The target is a META domain-containing protein from Brevibacterium, possibly a single domain of it.

Target sequence: MADPTPQVQGRWNAQDPANAFLSFGDLVPEGESRPFTNPGEGQLSGSDGCNGVGGSYRPDGDTATIRRGPSTLRACPGVDTWLRGAAKVRVDGDTLHVFNSRDEEIGTLTRAHDA

Starting antibody Fv: VH: EVQLVESGGGLVQPGGSLRLSCAASGFTFSDFYMNWVRQAPGKGLEWVGEILDKPNNYTTHYAESVKGRFTISRDDSKNSLYLQMNSLKTEDTAVYYCARTPLHVEGKDNEDLRLEPWGQGTTVTVSS VL: DIVMTQTPLSLSVTPGQPASISCKSSQSVLNDDGYDLLNWVLQKPGQSPQRLIYEASNRDSGVPDRFSGSGSGTDFTLKISRVEAEDVGVYYCMQTYELWTFGQGTKLEIK

The site consists mostly of loops and includes target Pro70 to Pro77. At the start, CDR-H3 lies along target Pro70 to Leu73, while the light chain meets target Leu73, Ala75 and Pro77. Salt bridges join heavy-chain Glu50 to target Arg74 and light-chain Asp33 to target Arg84.

All structures and binding effects here are computed, and none has been checked by experiment. Numbering runs sequentially along each chain. Each mutant is made from the template, the best design so far.

## Mutant 1

What does heavy-chain L52Q/L113G with light-chain Y97F do?

It is predicted to impair binding. In the template, heavy-chain Leu113 rests on target Pro70, and light-chain Tyr97 on target Ala75. Glycine may forfeit the nonpolar contact with the proline, but the mutant has no reliable pose to confirm this.

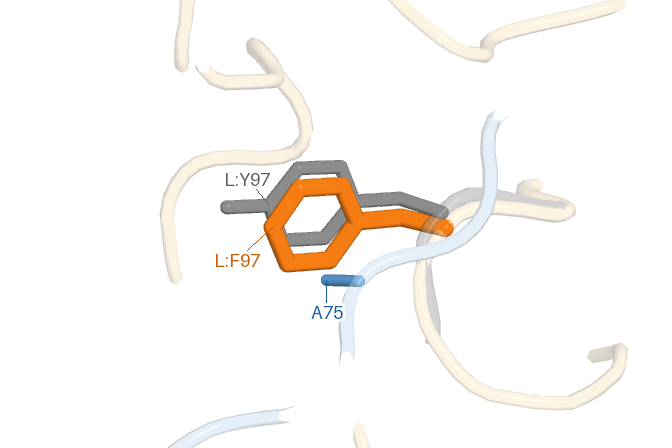
Light-chain Y97F is shown by target Ala75, with the old side chain gray, the new one orange and the target blue. Here and below, any dashes link polar atoms that lie close in one sampled model; the text follows the consensus of the predictions, so the two can differ.

## Mutant 2

How does heavy-chain N56L/H104Y with light-chain E98I fare?

Predicted binding improves, and this becomes the template. Light-chain Ile98 covers target Ala75 as well as Pro77, a nonpolar patch that plausibly suits it better than glutamate. Heavy-chain Tyr104 keeps histidine's backbone hydrogen bond to target Ser71 and its contact with Leu73, while heavy-chain Leu56 only grazes the target.

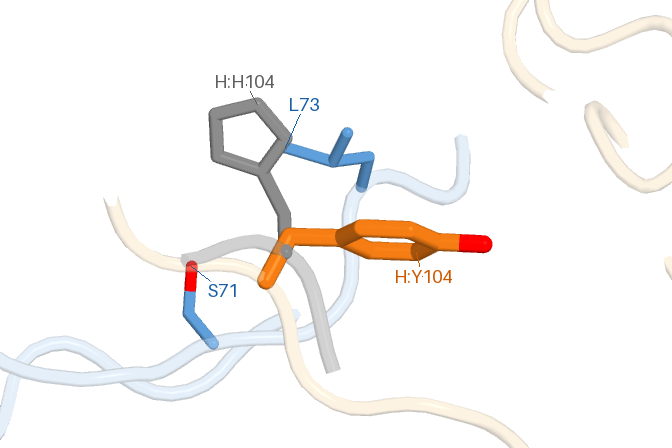
Heavy-chain H104Y is shown with target Ser71 and Leu73.

## Mutant 3

What follows from heavy-chain L103T/Y104N/N110L?

These substitutions are predicted to impair binding greatly. Heavy-chain Asn104 adds hydrogen bonds to target Ser71, and heavy-chain Leu110 still meets target Phe36, but heavy-chain positions 103 and 105 lose target Pro70. The new polar bonds apparently cannot offset the lost packing.

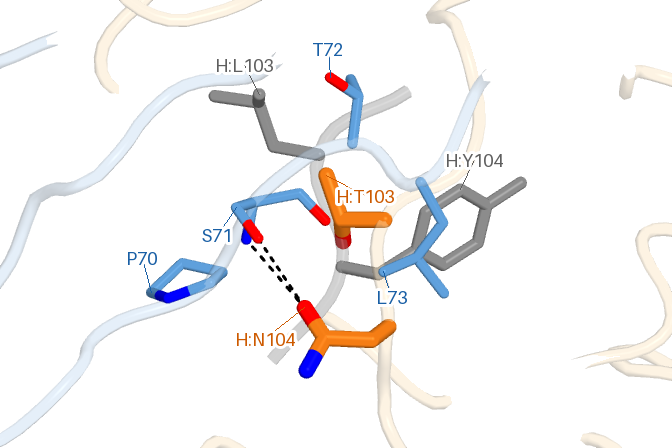
Heavy-chain L103T/Y104N is shown along target Pro70 to Leu73.

## Mutant 4

What is the effect of heavy-chain Y33W/K108E?

The pair is predicted to improve binding and is carried forward. Heavy-chain Trp33 reaches target Arg74 as well as Thr72, and a broad aromatic ring generally pairs well with arginine. Heavy-chain Glu108 only brushes target Phe36, though neither substitution is tested alone.

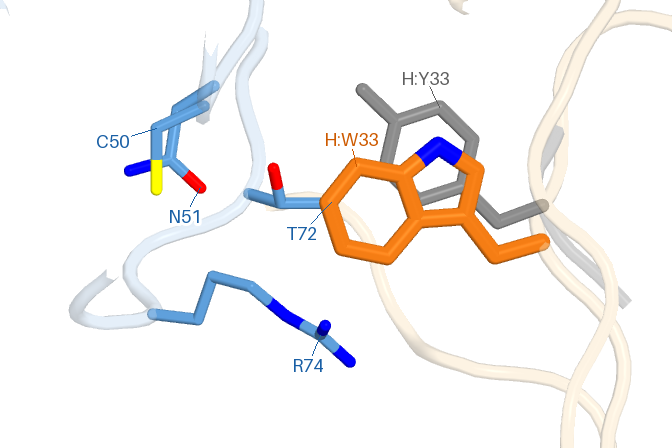
Heavy-chain Y33W is shown with target Cys50, Asn51, Thr72 and Arg74.

## Mutant 5

What happens with heavy-chain L103S/L113D and light-chain E55S?

Modeled binding is severely impaired. Both heavy-chain leucines lie against target Pro70 in the template, so polar replacements may strip its hydrophobic cover. No dependable pose emerges to check this.

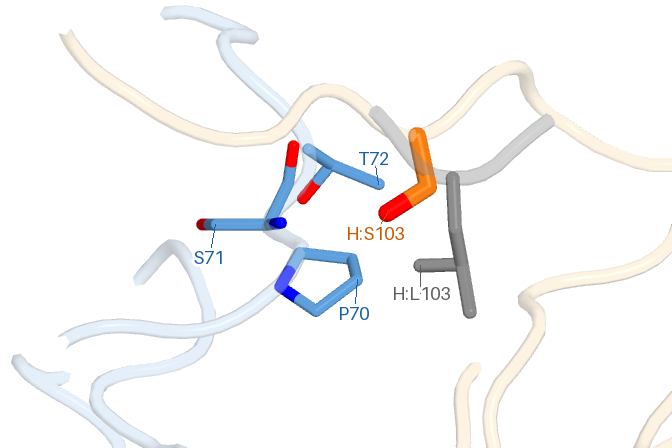
Heavy-chain L103S is shown with target Pro70, Ser71 and Thr72.

## Mutant 6

How does heavy-chain L56T/Y104K with light-chain Y35Q compare?

It is predicted to impair binding sharply. Heavy-chain Lys104 retains the backbone bond to target Ser71, but light-chain Gln35 hardly reaches target Leu73, and light-chain Asn31 loses its hydrogen bond there. Removing the aromatic rings around that leucine may be the cost.

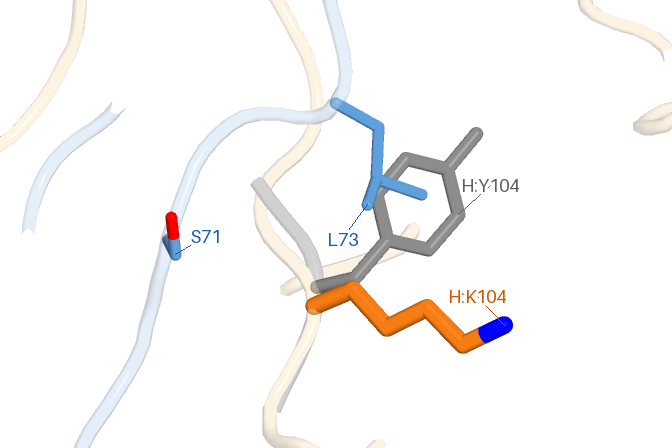
Heavy-chain Y104K is shown with target Ser71 and Leu73.

## Mutant 7

What comes of heavy-chain L56I/P102G/L103G?

Predicted binding is greatly impaired, and the pose is uncertain. The template's heavy-chain Leu103 spans target Pro70 to Thr72. Consecutive glycines remove that side chain and a rigid proline, possibly leaving CDR-H3 too flexible.

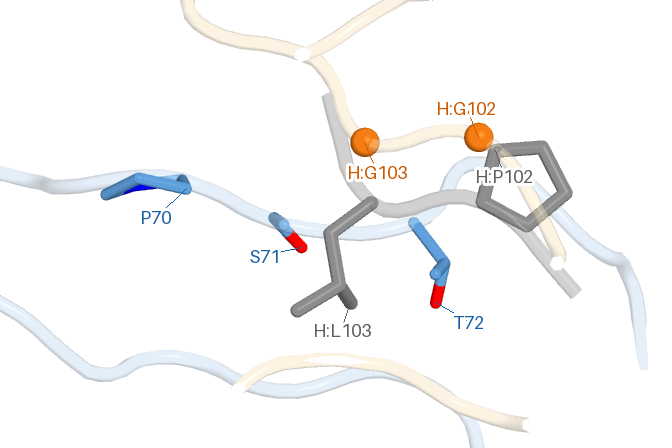
Heavy-chain P102G/L103G is shown with target Pro70, Ser71 and Thr72.

## Mutant 8

What does heavy-chain W33P/L103A with light-chain L37D do?

Predicted binding is about unchanged, so the template stays. Heavy-chain Pro33 gives up target Arg74, heavy-chain Ala103 makes only glancing contact, and light-chain Asp37 still meets target Leu73. Compensation may come from heavy-chain Leu52 settling on target Arg74, and heavy-chain Leu56 on target Cys50 and Asn51.

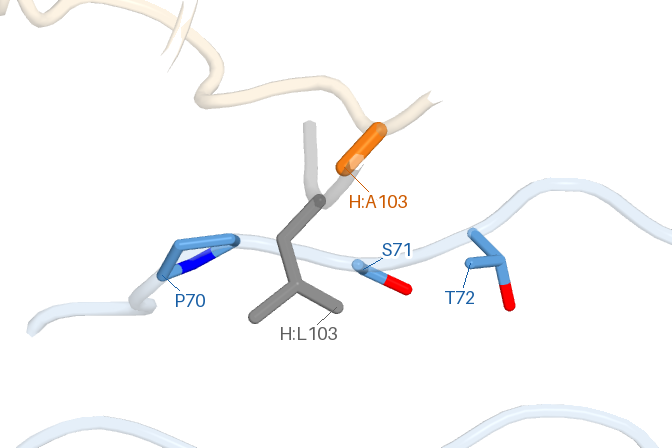
Heavy-chain L103A is shown by target Pro70 to Thr72, with the old binder laid onto the new pose.

## Mutant 9

How does heavy-chain W33H/P102L with light-chain L37W fare?

The set is predicted to impair binding severely. Light-chain Trp37 spreads across target Leu73 to Ala75, and the pose shifts. Light-chain Asn31 and Tyr35 lose target Leu73, and the salt bridge to target Arg84 breaks. The added bulk may displace CDR-L1, outweighing a new hydrogen bond from heavy-chain His33 to target Cys50.

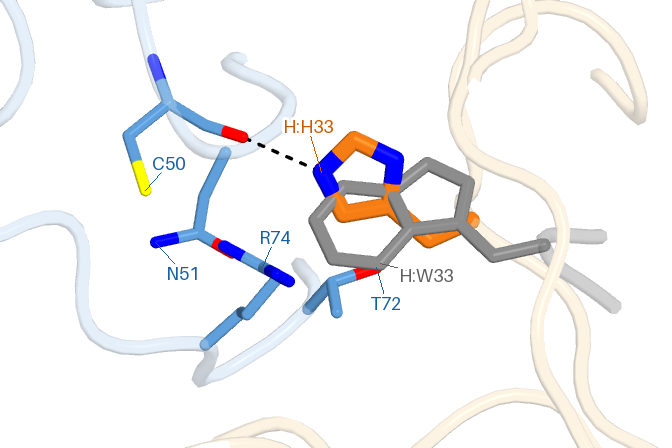
Heavy-chain W33H is shown with target Cys50, Asn51, Thr72 and Arg74.

## Mutant 10

What follows from heavy-chain W33L/L56K/E108K?

Modeled binding is impaired. Heavy-chain Leu33 still meets target Thr72 and Arg74, and neither lysine makes firm contact. The contacts explain little, though a smaller surface against the arginine or added positive charge could matter.

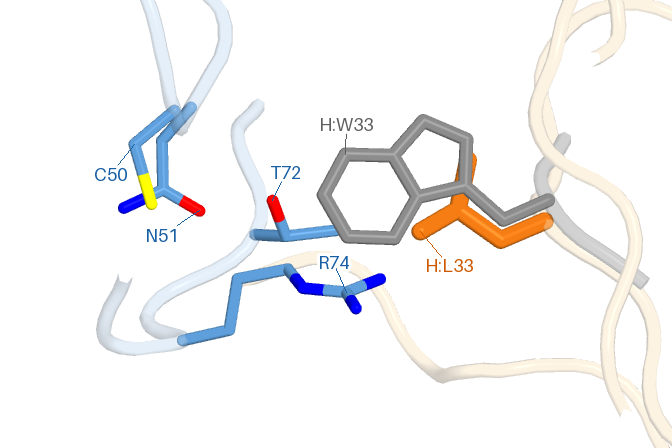
Heavy-chain W33L is shown with target Cys50, Asn51, Thr72 and Arg74.

## Mutant 11

What is the effect of heavy-chain L52G/E106P/E116A?

This mutant is predicted to improve binding and becomes the template. None of the replaced residues touches the target consistently. Heavy-chain Pro106 now skims target Arg68 and Gly69, and heavy-chain Leu56 settles on target Cys50, yet light-chain Asn31 and Asp33 lose their polar bonds. The contacts do not readily explain the gain.

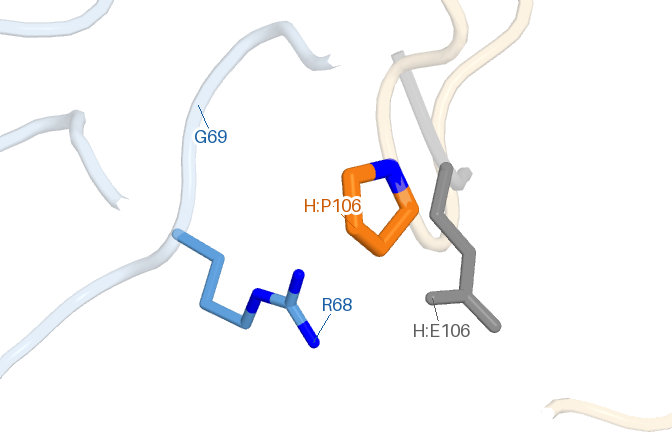
Heavy-chain E106P is shown with target Arg68 and Gly69.

## Mutant 12

What happens with heavy-chain W33I/L56T and light-chain N31D?

A large impairment of binding is predicted. Heavy-chain Thr56 loses leucine's packing against target Ser47 and Cys50, while heavy-chain Ile33 meets target Thr72 and Arg74 without an aromatic face. Either could contribute, as could the new light-chain charge near target Leu73.

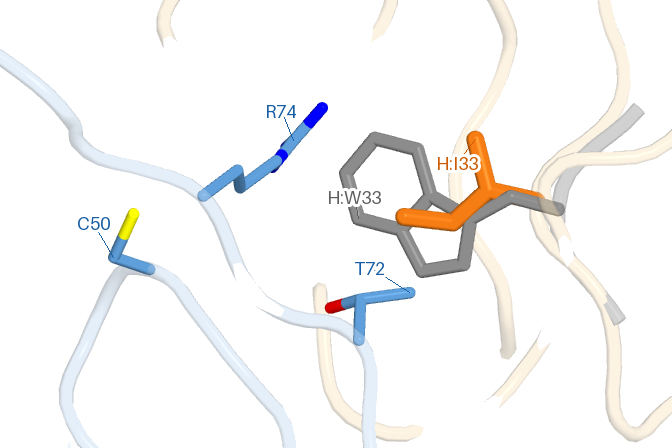
Heavy-chain W33I is shown with target Cys50, Thr72 and Arg74.

## Mutant 13

How does heavy-chain P55Y/E108V with light-chain I98Q compare?

It is predicted to impair binding greatly. Heavy-chain position 55 trades target Phe21 for Ser45, and losing proline may reshape CDR-H2. Light-chain Gln98 remains on target Pro77 but is probably a poorer match for that nonpolar ring.

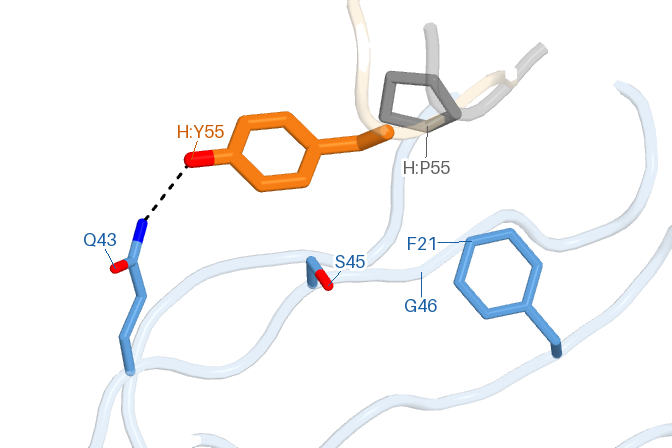
Heavy-chain P55Y is shown with target Phe21, Gln43, Ser45 and Gly46.

## Mutant 14

What comes of heavy-chain K54E/T101H with light-chain D36S?

Predicted binding improves, and all three substitutions join the template. Where threonine only grazes target Thr72, heavy-chain His101 lies against both it and target Arg74. The ring plausibly fills spare space, though the other substitutions alter charge and could act without direct contact.

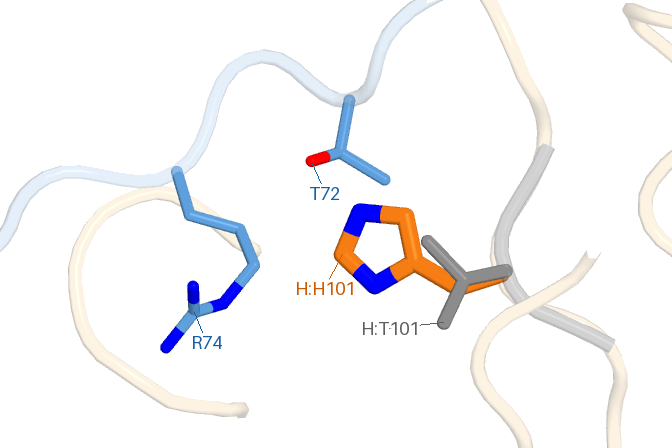
Heavy-chain T101H is shown with target Thr72 and Arg74.

## Mutant 15

What does heavy-chain W33Y/L113T with light-chain T96D do?

Together they are predicted to impair binding sharply. Heavy-chain position 113 lets go of target Phe36 and Pro70, and heavy-chain Leu56 loses target Ser47, Cys50 and Asn51. New contacts, including a hydrogen bond from heavy-chain Tyr33 to the target Cys50 backbone, seem insufficient to replace that packing.

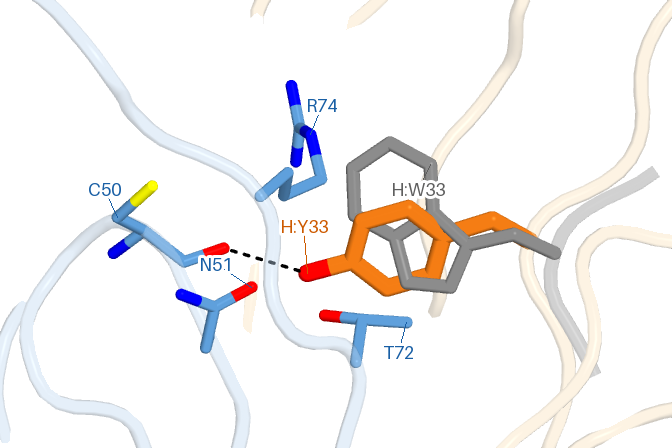
Heavy-chain W33Y is shown with target Cys50, Asn51, Thr72 and Arg74.

## Mutant 16

How does heavy-chain Y104L with light-chain Y35F fare?

Modeled binding is greatly impaired. Both new side chains contact target Leu73, and the backbone bond to target Ser71 survives, so local contacts offer no clear cause. Farther off, heavy-chain His101 loses target Arg74 and heavy-chain Leu56 loses target Asn51, hinting at an altered fit.

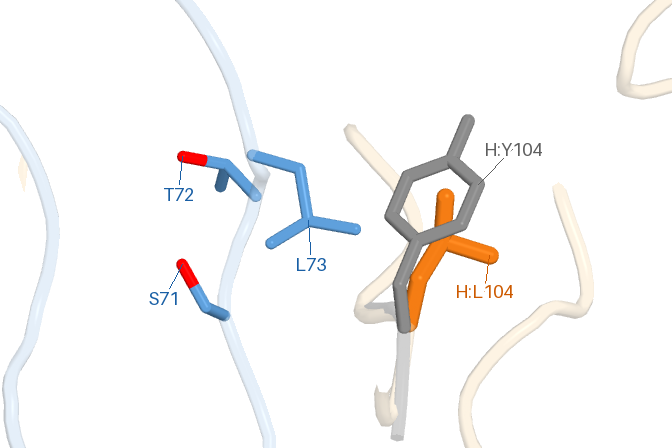
Heavy-chain Y104L is shown with target Ser71, Thr72 and Leu73.

## What the target favors

Mutant 14 is the best design, with predicted binding greatly improved over the start and a confidently modeled interface. It carries heavy-chain Y33W/L52G/K54E/N56L/T101H/H104Y/E106P/K108E/E116A and light-chain D36S/E98I.

Final sequence: VH: EVQLVESGGGLVQPGGSLRLSCAASGFTFSDFWMNWVRQAPGKGLEWVGEIGDEPLNYTTHYAESVKGRFTISRDDSKNSLYLQMNSLKTEDTAVYYCARHPLYVPGEDNEDLRLAPWGQGTTVTVSS VL: DIVMTQTPLSLSVTPGQPASISCKSSQSVLNDDGYSLLNWVLQKPGQSPQRLIYEASNRDSGVPDRFSGSGSGTDFTLKISRVEAEDVGVYYCMQTYILWTFGQGTKLEIK

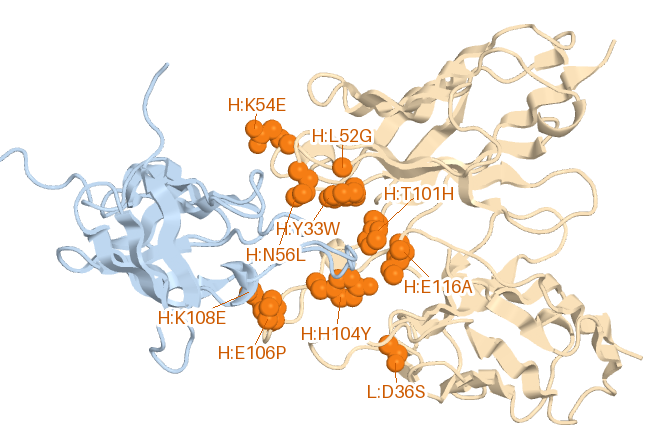
The final complex is shown with the target pale blue, the binder pale orange and side chains that differ from the start as orange spheres.

The predictions favor rings at heavy-chain Trp33 and His101 against target Thr72 and Arg74, with heavy-chain Glu50 balancing the arginine's charge and light-chain Asp33 pairing with target Arg84. Heavy-chain Tyr104 and light-chain Tyr97 combine aromatic packing with backbone hydrogen bonds to target Ser71 and Ala75, respectively.

Aliphatic side chains are favored around these: heavy-chain Leu103, Val105 and Leu113 on target Pro70, heavy-chain Leu56 near target Cys50, light-chain Leu37 on target Leu73, and light-chain Ile98 on target Pro77.

Because substitutions come in groups, these preferences are inferences, and one combination tolerates small residues at heavy-chain positions 33 and 103. On balance, the predictions argue against small or polar residues at heavy-chain position 113, replacing heavy-chain Tyr104, adding bulk at light-chain position 37, and trading nonpolar packing for extra hydrogen bonds.